# Side-chain swaps in a nanobody against an HPF/RaiA family protein

Target sequence: MSLRTRPGTEITVTTRGEVTLAAPDYARTKLLAVLERLDEPVLAARVKLTQEPRHSVTKPSTAQATIDLNGRPVRAHVAAATMQEAVDLLQERLRGRIARVRGHRNHGRHAERLGVGQDHRPQRRE

Starting nanobody sequence: EVQLVESGGGLVQAGGSLRLSCVASGITLEDKVMAWYRQPPGNERDWVATIYQSITLYADSVKGRFTVSRDNAKNTLYLQMNSLEPEDTATYYCWDFRNKIWGQGTLVTVSS

The two are predicted to dock like this:
Amino acid sequence: MSLRTRPGTEITVTTRGEVTLAAPDYARTKLLAVLERLDEPVLAARVKLTQEPRHSVTKPSTAQATIDLNGRPVRAHVAAATMQEAVDLLQERLRGRIARVRGHRNHGRHAERLGVGQDHRPQRRE
Amino acid sequence: EVQLVESGGGLVQAGGSLRLSCVASGITLEDKVMAWYRQPPGNERDWVATIYQSITLYADSVKGRFTVSRDNAKNTLYLQMNSLEPEDTATYYCWDFRNKIWGQGTLVTVSS
């Protein structure tokens, strides 16, 4: 199922495996937050969420995205223990890749220091 | 400068209803991606609902029972909560993805 933002951007989320009904909407939420900050046209955004049986792998939840950033494809692919974690990682990865594409040459890098509630993240000592 | 202030929480019996409000100042909520999150006692903060333009999105656990809405004239975000269950007990926060701002939270306690 796809959503259309103001005007022109079609967001498509597809699923494979036993993905919860709300996971596409959570992915849309995180993706909308990425797109809201961009000052270039996003022509399309596609996300695929895949859930493997939990016993088969340690990171059974995957999220893949392709964003058409003004004709330039930006892709990300992540895996995690849960679908929520995978979607959160996907958002982070997309933001980093978009920033690199926009700021690599003559684009001023938008200094977006912590888009997503850094104060709410669990510790990262491992 | 930018503030989000939640209100409307309280003690309610299972099956009851509450409407939460989030009043924004220093920003205009129209055309922003805004969300409600909740933090149950002793747990991490969970996504509840999102609103952007005419798009509304919900977590599985609240779909059909909760409705997120916005009044642009009052610069206020709402969460209508119906058919409340004890598992809905949490501190509820509104969240502004652009400015990365939480409100102070409003406590909802659902008793059986």
């Amino acid at each position: 199922m796809s959503l259309r933002t103001r005007p022109g951007t079609e967001i498509t989320v597809t699923t494979r495996g036993e993905v919860t009904l709300a996971a596409p909407d959570y992915a849309r939420t995180k993706l909308l937050a990425v797109l809201e900050r961009l000052d270039e046209p996003v022509l399309a955004a596609r996300v695929k969420l895949t859930q493997e049986p939990r016993h088969s792998v340690t990171k059974p939840s995957t999220a893949q995205a392709t964003i058409d950033l003004n004709g330039r494809p930006v892709r990300a692919h992540v895996a995690a223990a849960t679908m929520q974690e995978a979607v959160d990682l996907l958002q982070e990865r997309l933001r980093g890749r978009i920033a690199r594409v926009r700021g690599h040459r003559n684009h001023g890098r938008h200094a977006e220091r912590l888009g997503v509630g850094q104060d709410h993240r669990p510790q990262r000592r491992e | 400068e930018v503030q989000l202030v939640e209100s409307g929480g309280g003690l309610v019996q299972a099956g009851g209803s509450l409407r939460l409000s989030c009043v924004a100042s220093g920003i205009t909520l129209e055309d922003k991606v805004m969300a409600w999150y909740r933090q149950p006692p002793g747990n991490e903060r969970d996504w509840v609902a999102t609103i952007y333009q005419s798009i509304t999105l919900y977590a599985d656990s609240v779909k059909g029972r909760f409705t997120v809405s916005r009044d642009n004239a009052k610069n206020t975000l709402y969460l209508q909560m119906n058919s409340l269950e004890p598992e809905d007990t949490a501190t509820y926060y509104c969240w502004d993805f652009r400015n990365k701002i939480w409100g102070q939270g409003t406590l909802v306690t659902v008793s059986s």

The target was an HPF/RaiA family ribosome-associated protein from Streptomycetaceae, and the binder was a 112-residue nanobody (VHH). Residues are numbered sequentially along each chain, without an antibody numbering scheme. All structures and effects on binding described here were computed, and none was measured in the laboratory.

The site combined a helical surface, spanning target Ala22 to Arg37, with the strand and loop carrying target Leu3 to Arg6. At its centre, binder Thr50 hydrogen-bonded to target Thr29, binder Phe97 lay against target Thr29 and Ala33, and binder Tyr52 rested on target Thr5 and Leu32. Charged target residues, including Arg6, Asp25, Glu36 and Arg37, surrounded this patch. Each mutant was made from the best design so far and compared with it.

## M34I/F97Y

Where M34I/F97Y was made, predicted affinity fell steeply. Binder Met34, in CDR1, had no stable contact with the target, whereas Phe97, in CDR3, had covered target Thr29 and Ala33. Tyrosine adds a hydroxyl that may be hard to accommodate there, but the mutant could not be placed reliably, and the effects of the two swaps could not be separated.

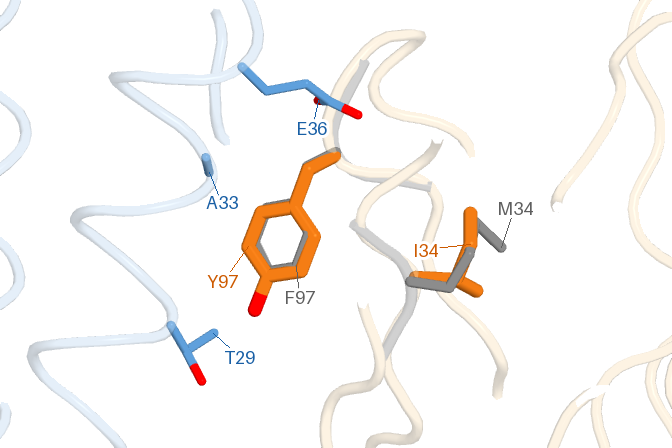
F97Y and M34I, overlaid on the earlier pose near target Thr29, Ala33 and Glu36, with old side chains gray, new ones orange and target residues blue. In every panel, a dashed line is a polar contact in that particular model; the text goes by what most predictions agree on, which may be fewer bonds.

## D31N/Y58N

Checked in silico, D31N/Y58N looked like a major downgrade. In CDR1, binder Asp31 had formed a salt bridge with target Arg6, while Tyr58 in CDR2 had only grazed target Ala22 and Asp25. The swaps removed a charge and an aromatic ring together, and no dependable complex emerged to show what had mattered. The starting design was kept.

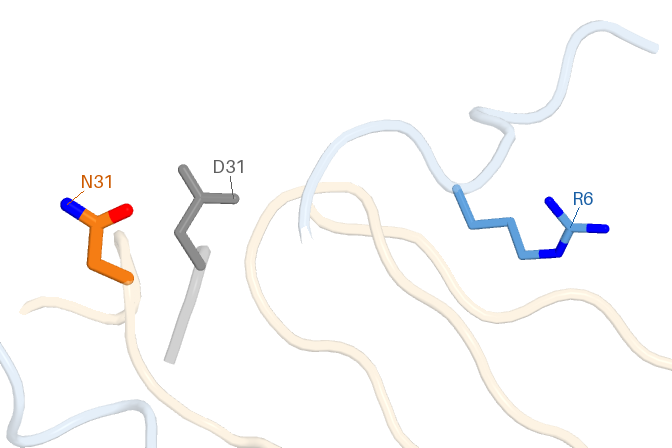
D31N beside target Arg6.

## D31N/M34I

The D31N/M34I mutant's affinity was estimated to be higher than that of the starting design. Neutral Asn31 gave up the salt bridge to target Arg6 and only brushed target Glu36, while binder Ile34, like the methionine before it, made no lasting contact. Elsewhere, binder Ile55 gained packing against target Thr5, and binder Asp60 lost its hydrogen bond to the backbone of target Ala22.

These contacts did not readily explain the gain, although a β-branched isoleucine might have altered how CDR1 was supported. Both swaps were carried forward.

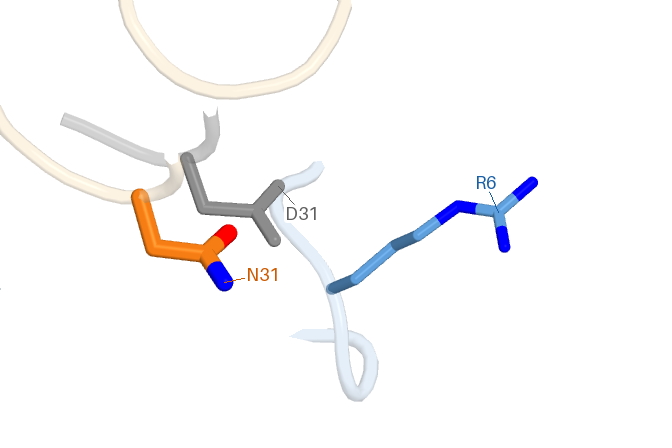
D31N shown with target Arg6.

## Y58N/F97Y

With Y58N/F97Y, modelled affinity dropped sharply. Binder Tyr58 had made only glancing contact with target Asp25, whereas Phe97 had sat directly on target Thr29 and Ala33. This second setback involving F97Y cast suspicion on the added hydroxyl, although no trustworthy binding mode was available to inspect.

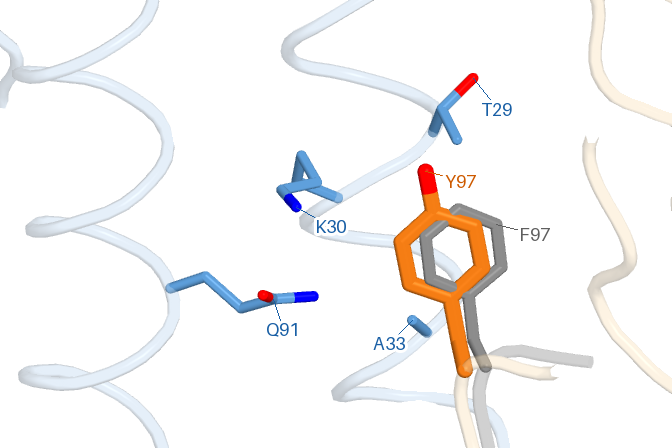
F97Y among target Thr29, Lys30, Ala33 and Gln91.

## Y58R/F97T

In the computed comparison, Y58R/F97T looked like a much poorer binder. Arginine at binder position 58 could in principle have paired with target Asp25, but no convincing pose was found. Threonine is much smaller than phenylalanine and may have left target Thr29 and Ala33 uncovered, though either swap could have been responsible.

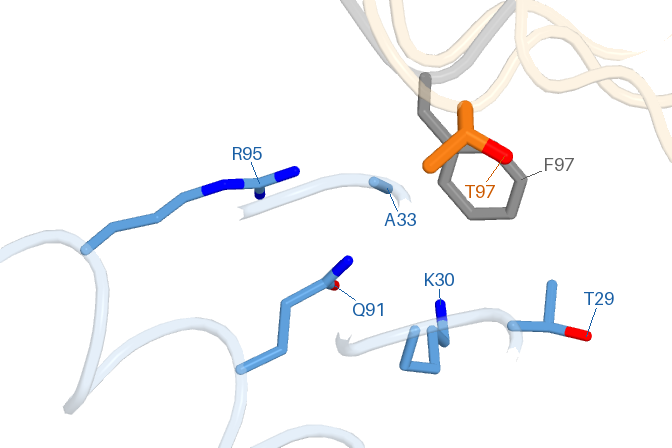
F97T with target Thr29, Lys30, Ala33, Gln91 and Arg95.

## K32R/V33A

The affinity of K32R/V33A was estimated to be far below that of the best design so far. Binder Lys32 had scarcely reached target Glu36, while its CDR1 neighbour Val33 had nestled against target Leu32, Ala33 and Glu36. Because arginine preserves the charge whereas alanine removes two methyl groups, lost packing was the likelier cause. The mutant's placement was too uncertain to confirm this.

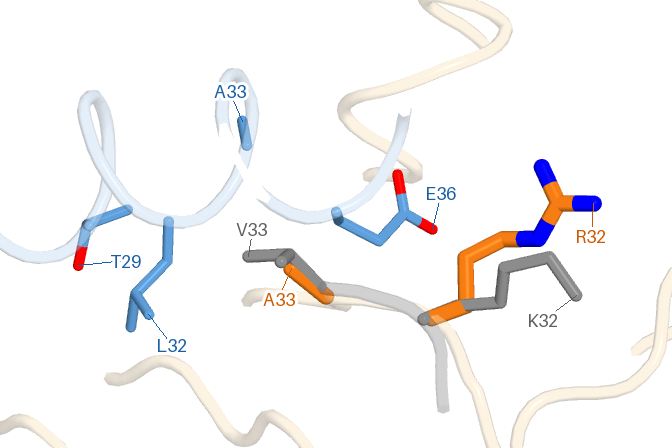
V33A and K32R, overlaid on the earlier pose near target Thr29, Leu32, Ala33 and Glu36.

## N31R/Y52M

Where N31R/Y52M was introduced, expected affinity declined steeply. Binder Asn31 had been marginal to the interface, but Tyr52, in CDR2, had spanned target Thr5 on the strand and Leu32 and Glu36 on the helix. Flexible methionine may have been a poor substitute for that flat ring. The complex was poorly defined, however, and the arginine could also have contributed.

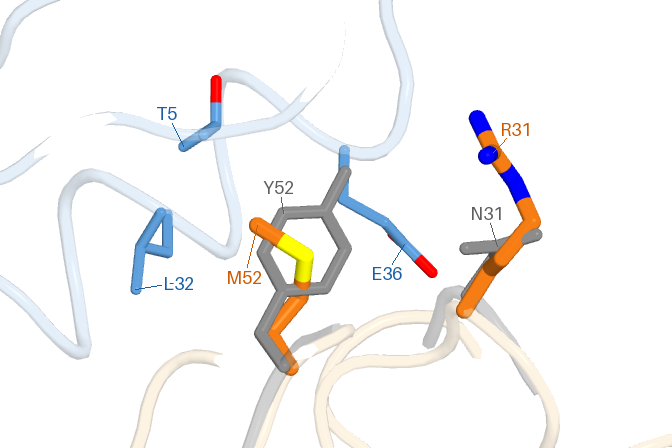
Y52M and N31R, overlaid on the earlier pose near target Thr5, Leu32 and Glu36.

## N31Y/Y52W

Evaluated computationally, N31Y/Y52W appeared to be a severe downgrade. Tryptophan kept binder position 52 aromatic, but its larger ring system may not have fitted between target Thr5 and Leu32. Tyrosine at binder position 31 also added bulk near target Glu36, and without a credible pose neither swap could be singled out.

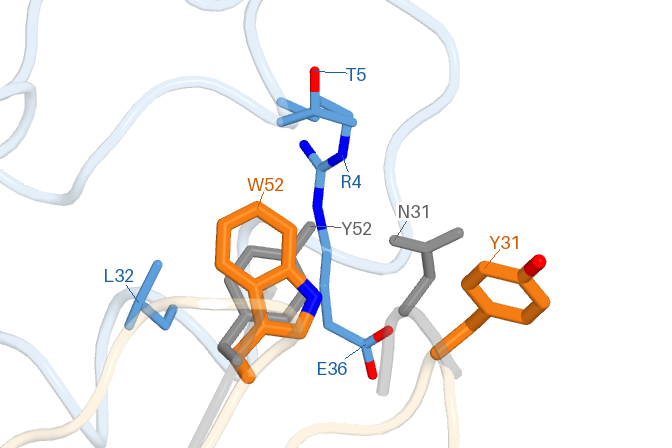
Y52W and N31Y with target Arg4, Thr5, Leu32 and Glu36.

## F97Y

The F97Y mutant's affinity was estimated to be much lower than that of the best design so far. Here the swap stood alone, and one added hydroxyl was enough to leave the nanobody without a reliable pose. Burying a hydroxyl is costly unless it finds a hydrogen-bond partner, so the surface at target Thr29 and Ala33 probably lacked either a suitably placed partner or the room. This swap could have accounted for both earlier losses that included it.

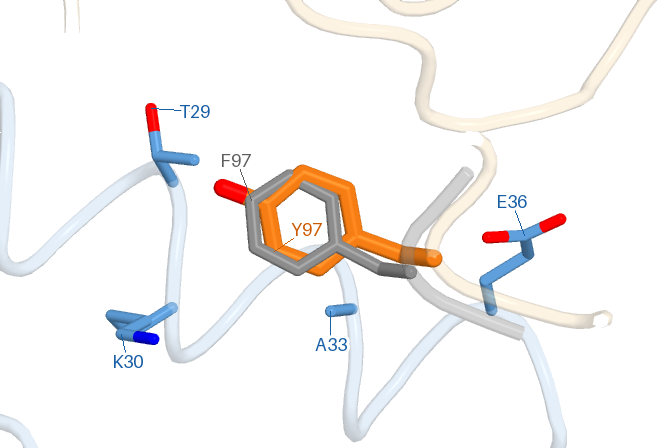
F97Y beside target Thr29, Lys30, Ala33 and Glu36.

## K100H

With K100H, predicted affinity fell a long way. In the best design so far, binder Lys100 in CDR3 lay near target Arg95, so a mostly neutral histidine might have been expected to relieve repulsion. Instead, the mutant could not be positioned with confidence. The contacts did not explain this result.

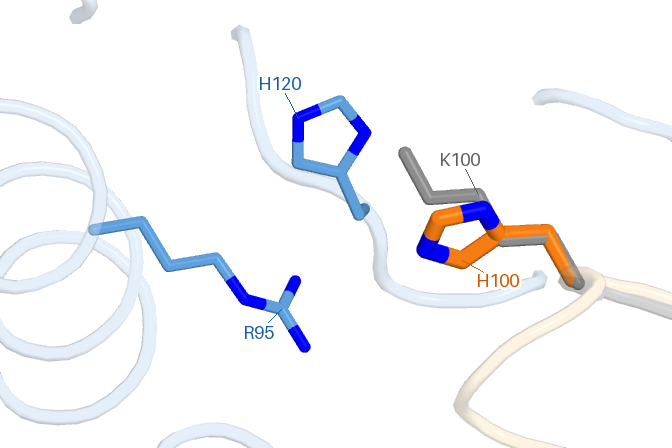
K100H, overlaid on the earlier pose near target Arg95 and His120.

## T50R/F97Y

Checked in silico, T50R/F97Y looked like a far weaker binder. Binder Thr50, in CDR2, had both packed against and hydrogen-bonded to target Thr29, a close fit that a long, charged arginine would be unlikely to reproduce. No secure pose emerged, but since F97Y was damaging alone, the mutant revealed little about position 50.

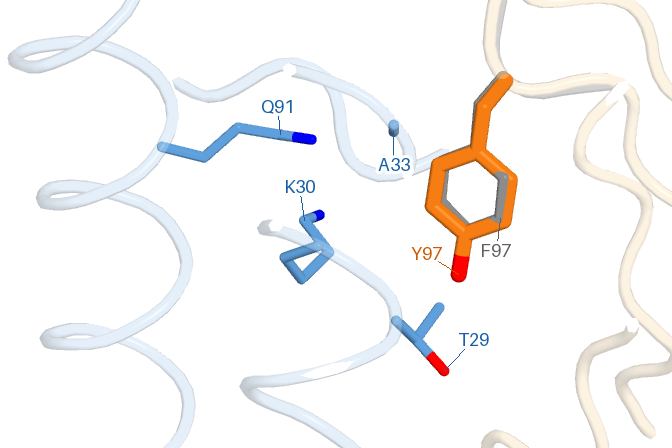
F97Y, overlaid on the earlier pose near target Thr29, Lys30, Ala33 and Gln91.

## I55T/L57Y

The estimated affinity of I55T/L57Y was far lower than that of the best design so far. In CDR2, binder Ile55 had lain against target Leu3, Thr5 and Leu32, and binder Leu57 against target Asp25, Arg28 and Thr29. Threonine offers less nonpolar surface and tyrosine needs more room, so either could have disturbed this packing. The mutant's own contacts remained unresolved.

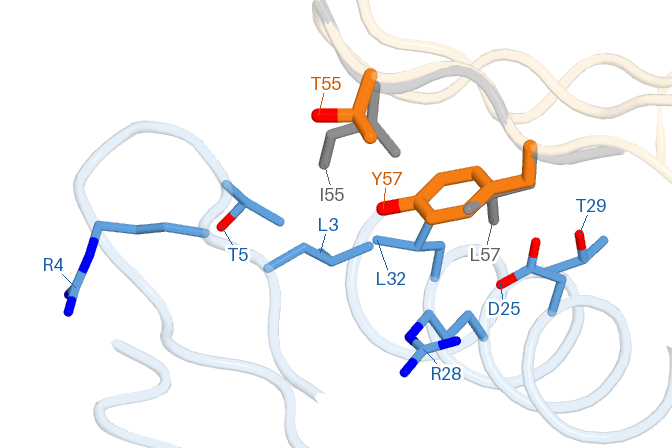
L57Y and I55T, overlaid on the earlier pose near target Leu3, Thr5, Asp25, Arg28, Thr29 and Leu32.

## Y58N/A59F

Where Y58N/A59F was made, predicted affinity climbed. Binder Tyr58 had only skimmed target Asp25, whereas Asn58 hydrogen-bonded to it through the binder backbone. Binder Phe59 lightly touched target Leu21 as well as Ala22, which the alanine had already reached. The pose shifted, costing binder Tyr52 its packing against target Thr5 and binder Gln53 its hydrogen bond and packing with target Arg6.

A backbone bond does not require asparagine, so the benefit may have come from a reseating of CDR2. Y58N had also appeared in two much poorer mutants, suggesting that its effect depended on the accompanying residues. Both swaps were carried forward.

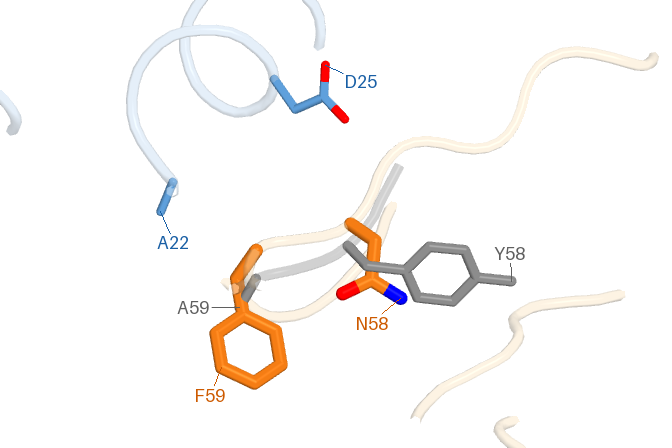
Y58N and A59F beside target Ala22 and Asp25.

## S54E

Assessed in silico, S54E looked like an upgrade. Binder Ser54, in CDR2, had no consistent partner, but the longer, negatively charged glutamate formed a salt bridge with target Arg6. Binder Tyr52 regained its contact with target Thr5, and binder Gln53 again lay against target Arg6 and hydrogen-bonded to its backbone. The new charge pair plausibly anchored CDR2 at this edge of the site, and the swap was retained.

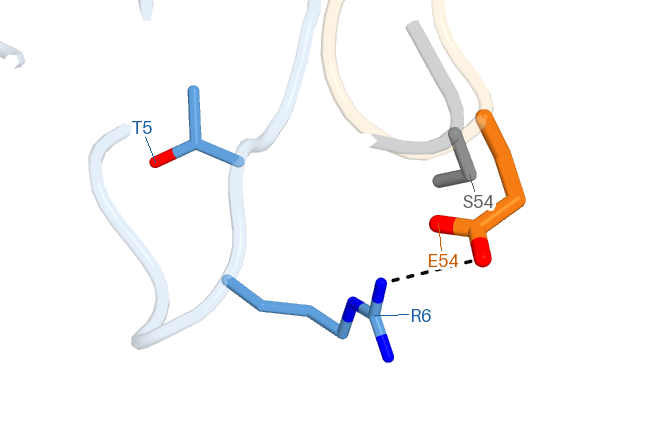
S54E with target Thr5 and Arg6.

## K32R/F59Y

The K32R/F59Y mutant's affinity was estimated to be close to that of the best design so far. Binder Arg32 grazed target Glu36 as lysine had, binder Tyr59 made only light contact with target Leu21 and Ala22, and binder Tyr52 picked up packing against target Glu36. These conservative swaps at the rim seemed to be tolerated, which pointed further to V33A as the cause of the K32R/V33A loss. Neither was adopted.

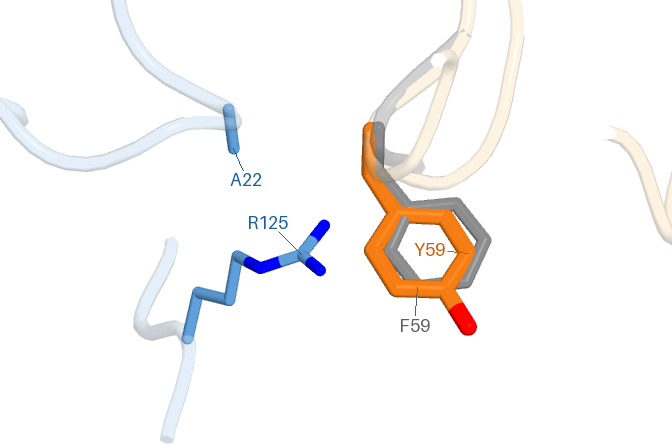
F59Y near target Ala22 and Arg125, with the earlier binder overlaid on the new pose.

## Y52V/R98N

With Y52V/R98N, computed affinity dropped heavily. Valine removed the binder ring that had covered target Thr5 and Leu32. In CDR3, binder Arg98 had lain along target Glu36 and Arg37 and hydrogen-bonded with both, an arrangement that the shorter asparagine might not sustain. Either loss could explain why no well-defined complex was obtained.

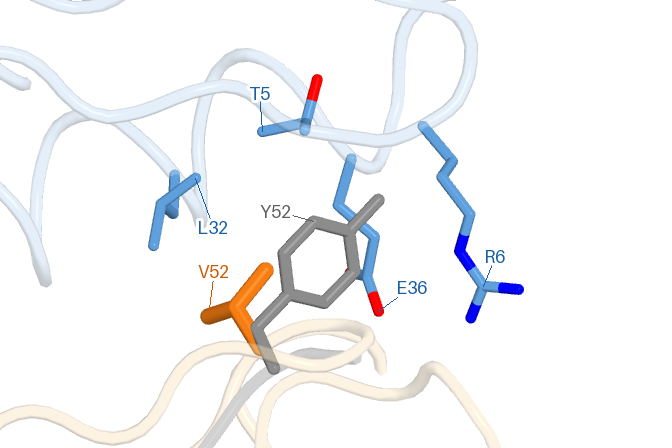
Y52V, overlaid on the earlier pose near target Thr5, Arg6, Leu32 and Glu36.

## Y52S/E54Y

As modelled, Y52S/E54Y looked like a large step down. Serine was probably too small to span target Thr5 and Leu32, and tyrosine at binder position 54 lacked the charge that had paired with target Arg6. The mutant had no dependable placement, and the loss could not be apportioned between the swaps.

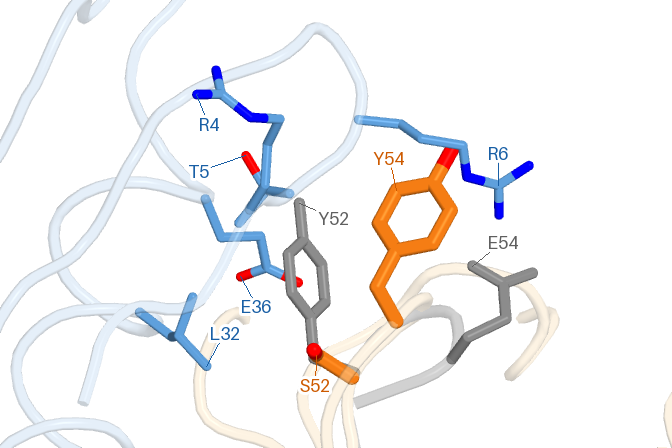
E54Y and Y52S, overlaid on the earlier pose near target Arg4, Thr5, Arg6, Leu32 and Glu36.

## Y52H

The affinity of Y52H was estimated to be far below that of the best design so far. Histidine kept a flat ring at binder position 52, but a smaller and more polar one, and no reliable pose remained. This single swap isolated the position's importance. Together with the paired mutants carrying methionine, tryptophan, valine or serine, it suggested that target Thr5 and Leu32 suited the particular size and shape of tyrosine.

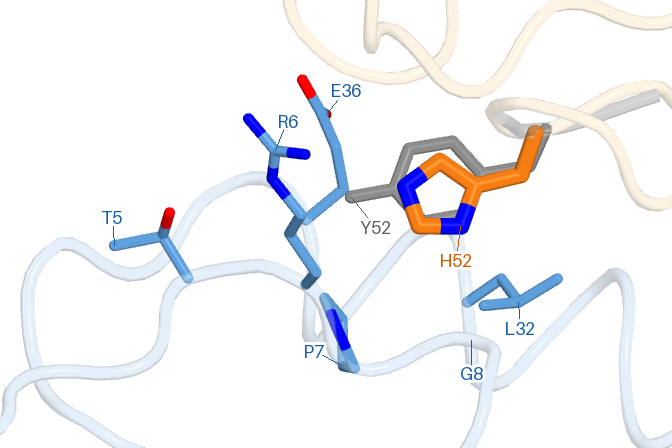
Y52H among target Thr5, Arg6, Pro7, Gly8, Leu32 and Glu36.

## The final design and the target's preferences

The best design overall carried D31N/M34I/S54E/Y58N/A59F. It was predicted to bind far better than the starting nanobody, and its interface was modelled with confidence.

Final sequence: EVQLVESGGGLVQAGGSLRLSCVASGITLENKVIAWYRQPPGNERDWVATIYQEITLNFDSVKGRFTVSRDNAKNTLYLQMNSLEPEDTATYYCWDFRNKIWGQGTLVTVSS

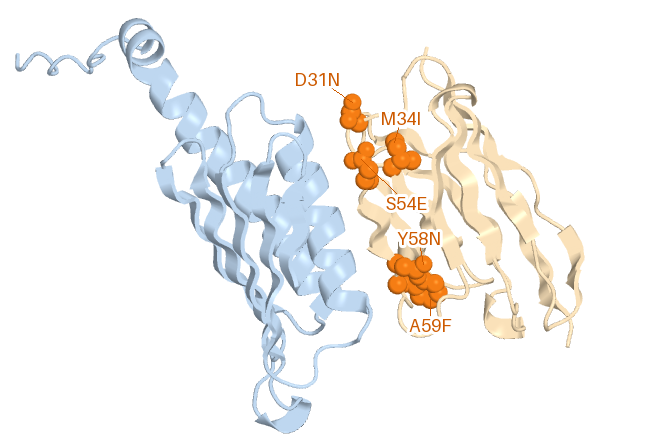
The whole final complex, with the target pale blue, the binder pale orange and the side chains that differ from the start as orange spheres.

The predictions favored a closely fitted aromatic centre, with binder Phe97 on target Thr29 and Ala33 and binder Tyr52 across target Thr5 and Leu32. Around it, binder Val33, Trp47, Ile55 and Leu57 supplied nonpolar packing, Thr50 offered a small hydrogen-bonding side chain to target Thr29, and binder Arg98 reached along target Glu36 and Arg37. None of these surrounding residues was swapped alone, so their requirements were less certain.

Room for predicted improvement lay at the periphery. The clearest preference was for glutamate at binder position 54, opposite target Arg6, while binder Asn31 with Ile34, and Asn58 with Phe59, were favored as pairs. The predictions argued against replacing binder Lys100 with histidine and, more tentatively, against trimming Val33 or resizing Ile55 and Leu57 together. Above all, they favored keeping binder Tyr52 and Phe97, where even closely related rings were poorly tolerated.